User: The target is a bacterial ArsR family transcriptional regulator, possibly just one domain of it: MKPEEIFKILSDATRLRLYRILIEANLETAVCELADAIQCTHYNASRHLKFLQLAGLVKERKNGRWVFYSAKKPEDKFIADLNKAIKSLNEDVFKEDLERFKLRIGFRKNGKIQFCINKKLFNKKEVKK

The starting design is a 91-residue minibinder: MSEEEKEIIKEKVKVIEKVAEELLKEYEPKGINVLVMPMKEWVEIWKVDMETGFIIAAIPLEHEDLLKQSDEEIRKDIFERVEMVEEAAAQ

Here is the predicted structure of the unmutated complex.
């Protein structure tokens, strides 16, 4: 993919946050786990992850109920250096995303995902009380 | 999956449905429905916001695991995962 297309793909805040998690995690992650980490809908996370996959930045693996995403190993120095630059971002949003991601992954049992939750919708219902 | 295994899964779905009925007693007053959704290779329990129709949580129970579990193990597994959902929601 041409460099300008990669920059275009990563110019979206949601895609940048998802990509940052995946390059830090070094772990296959389900859509619902990523959606919880960045506090968006499963649909929105799935759509953006597909863009990252089509751009060749992440890989998709289907396994029964689950669609997993993981960062691809950098194919060249440009991608390797780009990933280093992205990992250097200090904004609170990226730190908070990674903290939520770690908590979310912590619910796995023997490496297996036990549930999906739309935390935003669930907590909104609870707050109405 | 063999015909014998298909019959075992049908019986396990009945167990899951009974557990879902028990859960509904807790969740229905909160405006949350509890549905059992048989799929090709798993059974899913959905917690659904009754006002909006959105699925707020999903618990997948793989056929492979259901074939190995007793009814009591399935029941315990469901309640444990429901507790995990509540814990995750509170974070």

Where does it sit on the target?

Reply: All structures and binding outcomes here are computational estimates, and none has been measured. The site centres on the target's C116–N118 strand, with hydrophobic F107, F115, L121 and F122 nearby, along with R65, W66 and several lysines.

The binder's third strand makes backbone hydrogen bonds from I56 to target N118 and from A58 to target C116. Its third helix lies against target F107, Q114, F115 and F122. Binder E44, D49, D65 and E80 form salt bridges with target R65, K125, K112 and K109, respectively.

User: Binder I56 also rests against target L121 and F122. What happens to binding with I56V?

Reply: Predicted binding stays about the same, so the starting design remains the incumbent, the best so far. Valine keeps the backbone bond and both packing partners, suggesting that a smaller hydrophobic residue suffices. Elsewhere, binder D49 loses its salt bridge to target K125.

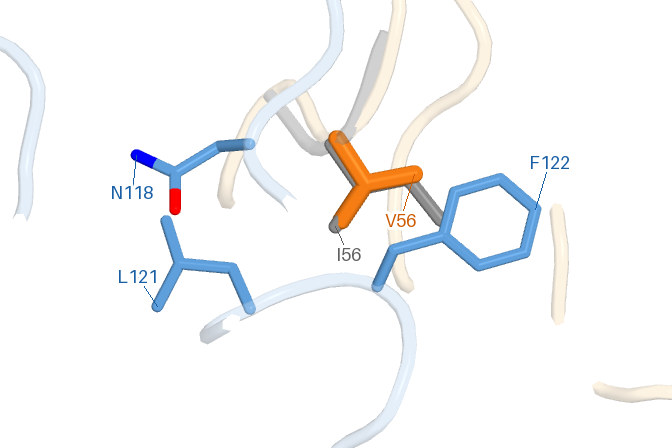
I56V beside target N118, L121 and F122, with the old side chain gray, the new one orange and target residues blue. These views use one predicted model apiece and draw its polar contacts as dashes; only those that persist from model to model count as bonds in the text.

User: Binder D49 pairs with target K125, P60 lies against R65 and W66, and Q91 contacts F107 and K119. Up, down or flat: how does D49V/P60Y/Q91E affect binding?

Reply: Far down, in the prediction. The mutant has no reliable placement, so its contacts are unknown. Removing a salt-bridging charge or replacing compact proline with bulky tyrosine could hurt, but the effects cannot be separated.

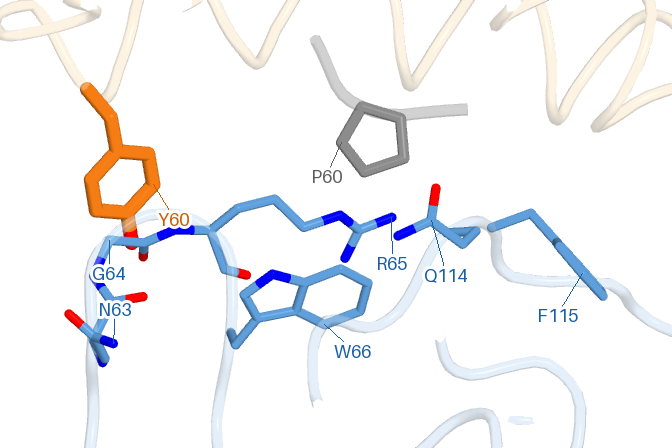
P60Y overlaid on the incumbent's pose, near target R65, W66, Q114 and F115.

User: Binder K30 grazes target K125 and K129, while I56 and A58 pair with the target strand. Would K30M/I56L/A58E improve on the incumbent?

Reply: Yes, a predicted improvement, and it becomes the incumbent. Binder E58 keeps the backbone bond and adds a salt bridge to target R65. L56 preserves isoleucine's contacts, M30 only brushes target K125 and E126, and binder A88 loses a backbone hydrogen bond to K119. The new polar contact may help, though no substitution is isolated.

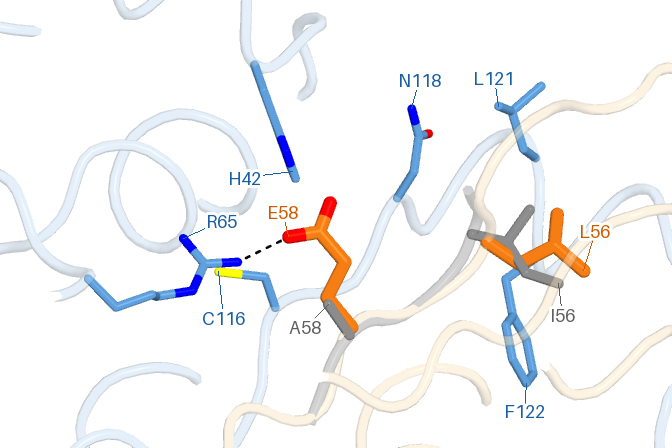
I56L and A58E with target R65, C116, N118, L121 and F122.

User: Binder E62 has only glancing contact with target R65 and W66. Is binding diminished in the E62L mutant?

Reply: Yes, computed binding is diminished. Leucine finds no lasting partner. Glutamate may offer some attraction to target R65 at a distance, but the direct contacts explain little.

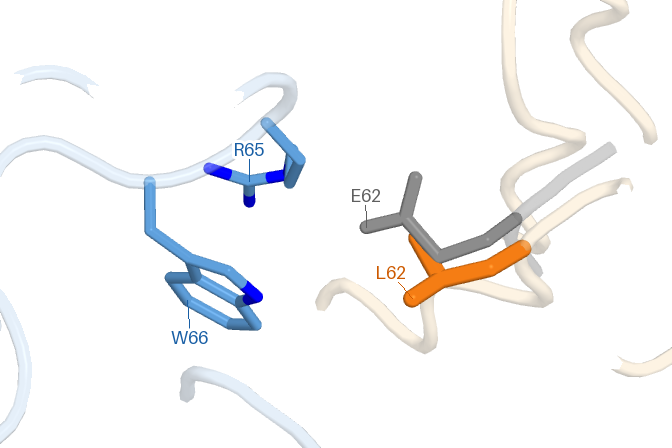
E62L beside target R65 and W66.

User: Binder Y27 has no regular target contact, I59 skims target Q114 and F115, and R81 packs against Q114 and hydrogen-bonds to its backbone and side chain. Does Y27F/I59L/R81Y improve, impair or maintain binding?

Reply: It is predicted to impair binding severely, and no dependable docking arrangement emerges. Tyrosine may be unable to reproduce arginine's hydrogen bonds, although the other substitutions could contribute.

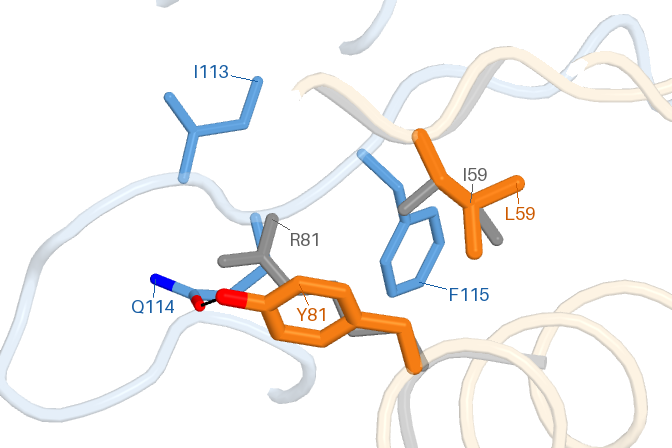
R81Y and I59L with target I113, Q114 and F115.

User: What happens if R81L alone replaces that binder arginine at target Q114?

Reply: Predicted binding decreases. Leucine still packs against Q114, but its side chain cannot hydrogen-bond, which suggests that packing alone is insufficient. Binder M84 also loses contact with Q114, while Q91 gains a backbone hydrogen bond to target K119.

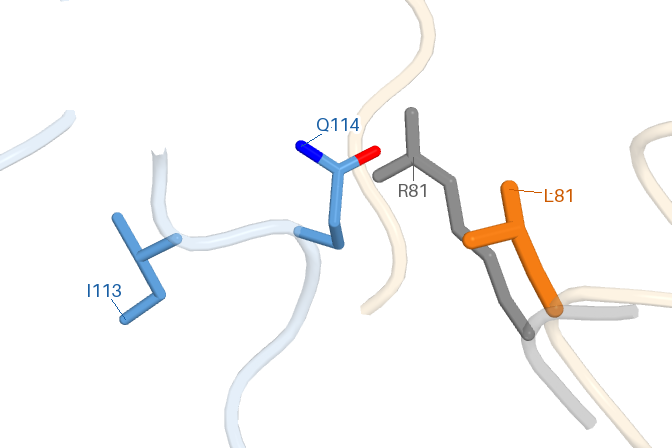
R81L beside target I113 and Q114.

User: Binder P60 meets target R65 and W66, R81 bonds to Q114, and E86 just reaches F122. Up, down or flat for P60R/R81H/E86D?

Reply: Sharply down, as modelled, with no trustworthy pose to inspect. Arginine at binder position 60 might repel target R65, and histidine may be too short for the Q114 bonds, but both explanations are conjecture.

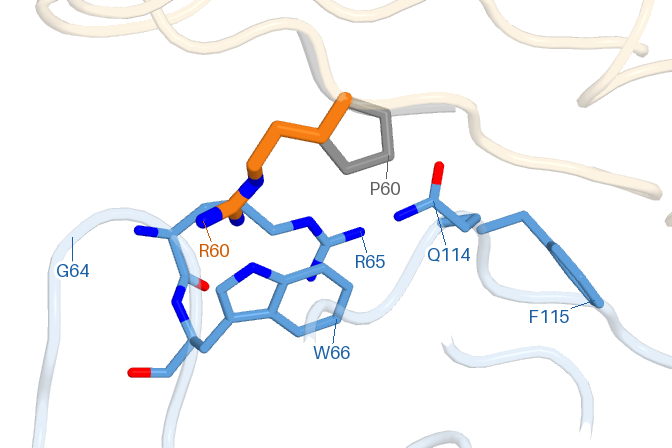
P60R overlaid on the incumbent's pose, near target R65, W66, Q114 and F115.

User: F54, in a binder loop, leans on target L121. Would swapping the incumbent for F54E be an improvement?

Reply: No, a predicted setback. Glutamate makes no persistent target contact, so losing the packing against L121 is a plausible cause.

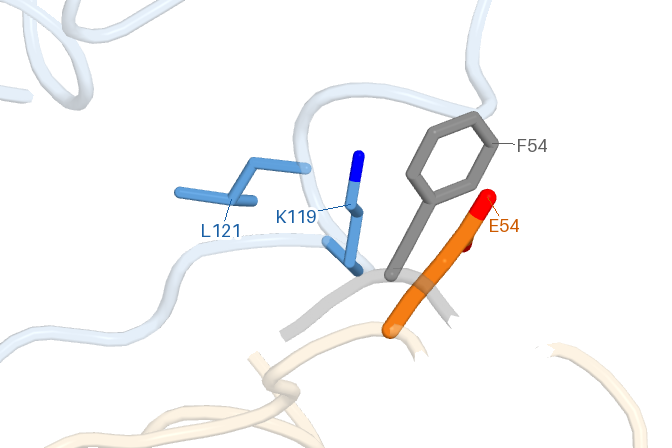
F54E beside target K119 and L121.

User: Binder Y27 lacks a steady partner, A57 lightly touches target C116, I117 and F122, and M84 nestles against F107, Q114 and F115. Is binding diminished in Y27W/A57I/M84I?

Reply: Yes, greatly diminished in the prediction. W27 remains unengaged, I57 makes only light contact, and I84 keeps the phenylalanines but loses Q114. New contacts appear elsewhere, but binder D49 loses target K125 and L56 loses F122. The branched isoleucines may disturb the fit, though no single substitution can be blamed.

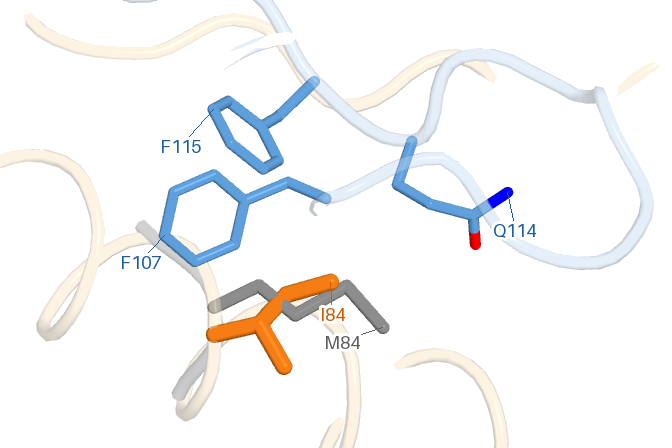
M84I with target F107, Q114 and F115.

User: K47, on the binder's second strand, lies against target F122. Does K47F improve, impair or maintain binding?

Reply: It is expected to improve binding, and this mutant becomes the incumbent. F47 itself has no sustained target contact, but binder A57 now packs against target I117. Phenylalanine might help seat the binder's strands, an indirect effect that the contacts do not establish.

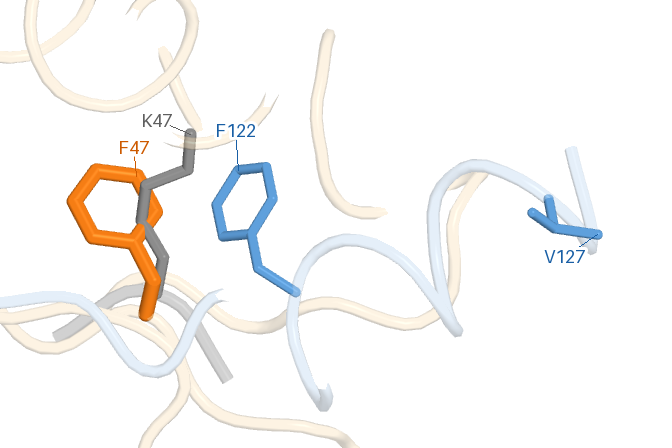
K47F with target F122 and V127.

User: Binder R81 still hydrogen-bonds to target Q114. What happens to binding with R81V?

Reply: Computed binding decreases. Valine packs against target Q114 and F115 without those hydrogen bonds. As with leucine, hydrophobic contact seems a poor replacement for them.

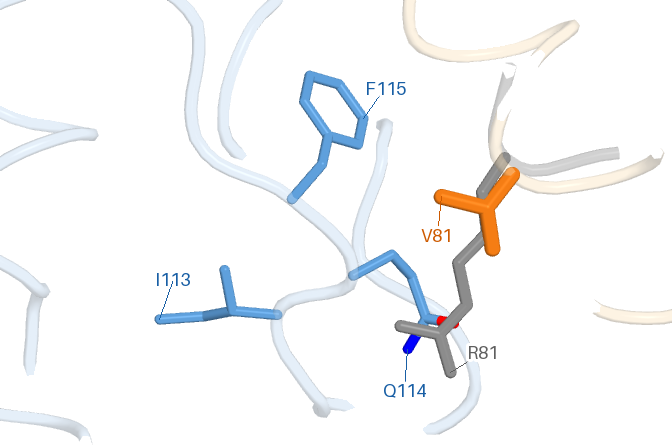
R81V beside target I113, Q114 and F115.

User: A88, on the binder's third helix, sits against target F107 and F115. Up, down or flat for A88E?

Reply: Down, by prediction. Glutamate keeps those partners and reaches target K119, but brings its negative charge close to target D36. Binder Q91 also loses its packing on F107. Repulsion and crowding probably make alanine the better fit.

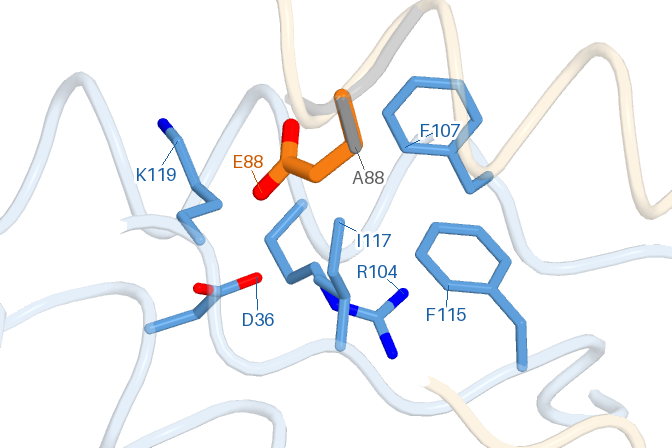
A88E among target D36, F107, F115 and K119.

User: Binder M37 has no stable target contact, F54 touches target L121, and E58 pairs with R65 and C116. Would M37E/F54D/E58S improve on the incumbent?

Reply: Yes, a modelled improvement, and all three substitutions carry forward. S58 keeps the C116 backbone bond and hydrogen-bonds to R65, so a salt bridge there appears dispensable. D54 retains contact with L121, unlike the earlier glutamate, while E37 has no steady partner. These contacts do not reveal which substitution supplies the gain.

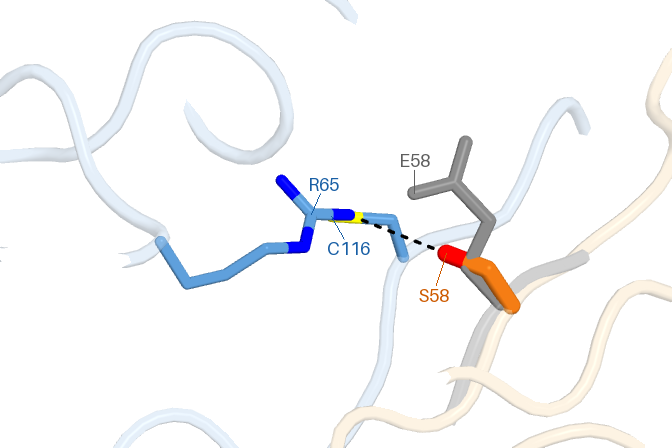
E58S beside target R65 and C116.

User: Binder M30 now rests on target E126, E44 forms a salt bridge with R65, and Q91 lies against L103 and F107. Is binding diminished in M30H/E44L/Q91E?

Reply: Yes, predicted binding falls steeply. H30 contacts target V127 instead, L44 scarcely reaches R65, and E91 trades its packing for a backbone hydrogen bond to K119. Binder S58 also loses its bond to R65. Disengaging that arginine may outweigh additions such as a salt bridge from binder E62 to target K112.

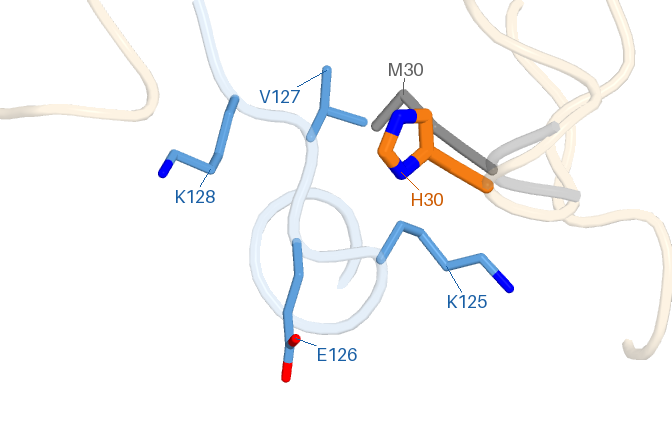
M30H with target K125, E126, V127 and K128.

User: Binder Y27 now brushes target F122, R81 bonds to Q114, and E87 packs against F107. Does Y27E/R81H/E87N improve, impair or maintain binding?

Reply: It is expected to impair binding. E27 sits near the like-charged target E126, H81 touches Q114 without hydrogen bonds, and N87 hardly meets F107. Binder E80 also loses its salt bridge to target K109. Any of these could contribute.

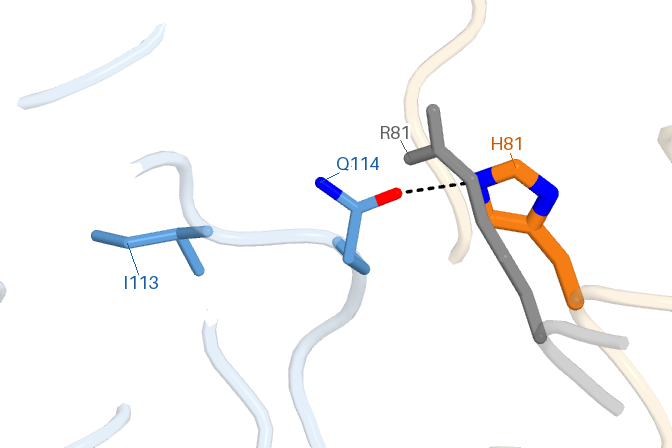
R81H beside target I113 and Q114.

User: Binder R81 engages target Q114, A89 contacts F122 and N123, and Q91 meets L103 and F107. What happens with R81A/A89G/Q91E?

Reply: Modelled binding decreases. A81 and E91 make only faint contacts, and G89 keeps a backbone hydrogen bond to N123 but loses F122. A new salt bridge from binder D77 to target K109 apparently cannot compensate, and glycine may also loosen the helix.

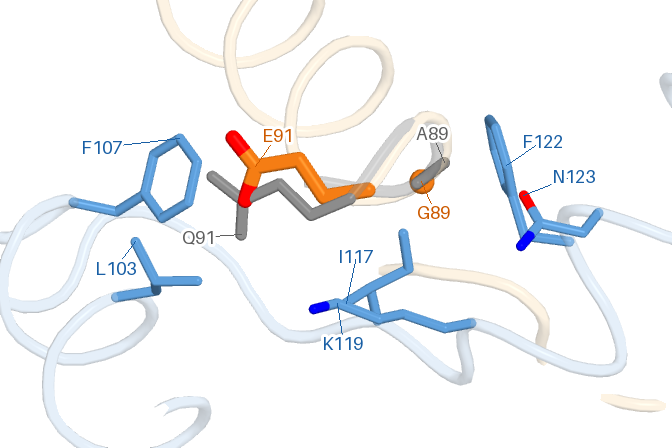
A89G and Q91E with target L103, F107, K119, F122 and N123.

User: Binder M30 touches target E126, E62 grazes R65 and W66, and M84 packs against F107, Q114 and F115. Up, down or flat for M30I/E62Y/M84Q?

Reply: Far down in the prediction, and the binder shifts position. I30 meets target F122, Y62 packs against K112 and hydrogen-bonds to the I113 backbone, and Q84 loses Q114. Binder W42 leaves target R65 for N63 and W66, while binder I32 and D49 stop packing against K125. The new contacts seem to come at the expense of a better overall fit.

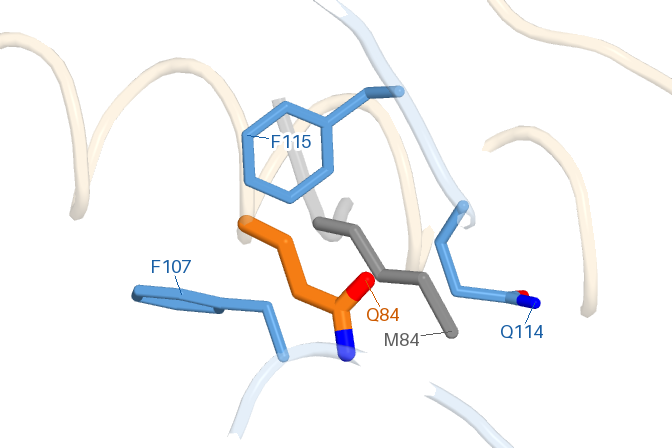
M84Q with target F107, Q114 and F115.

User: Which design comes out best overall?

Reply: The incumbent carrying K30M/M37E/K47F/F54D/I56L/A58S, which has a confidently modelled interface and is predicted to bind far better than the start.

Its sequence is: MSEEEKEIIKEKVKVIEKVAEELLKEYEPMGINVLVEPMKEWVEIWFVDMETGDILASIPLEHEDLLKQSDEEIRKDIFERVEMVEEAAAQ

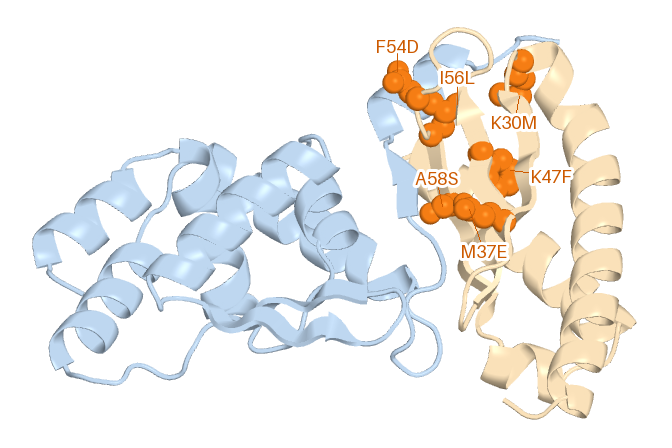
The whole final complex, with the target pale blue, the binder pale orange and side chains that differ from the start as orange spheres.

User: What does this target want from a binder?

Reply: The predictions favor a strand paired with target C116 and N118, together with a helix covering F107, F115 and F122. On the binder's strand, that means an aliphatic residue at 56, small A57, a polar partner for target R65 at 58, and compact P60. On its helix, they favor R81 for hydrogen bonding to target Q114, hydrophobic M84 and V85, and small A88 and A89. Around this core, binder E44, D49, D65 and E80 complement the target's positive charges, and position 54 should keep contact with target L121, which does not require an aromatic ring. Phenylalanine is preferred to lysine at 47, perhaps indirectly.

Single substitutions argue against aliphatic replacements for binder R81, glutamate at 54 or 88, and leucine at 62. The predictions also discourage bulky residues at 60, replacing E44 or M84, and Q91E, though that evidence comes only from combined substitutions.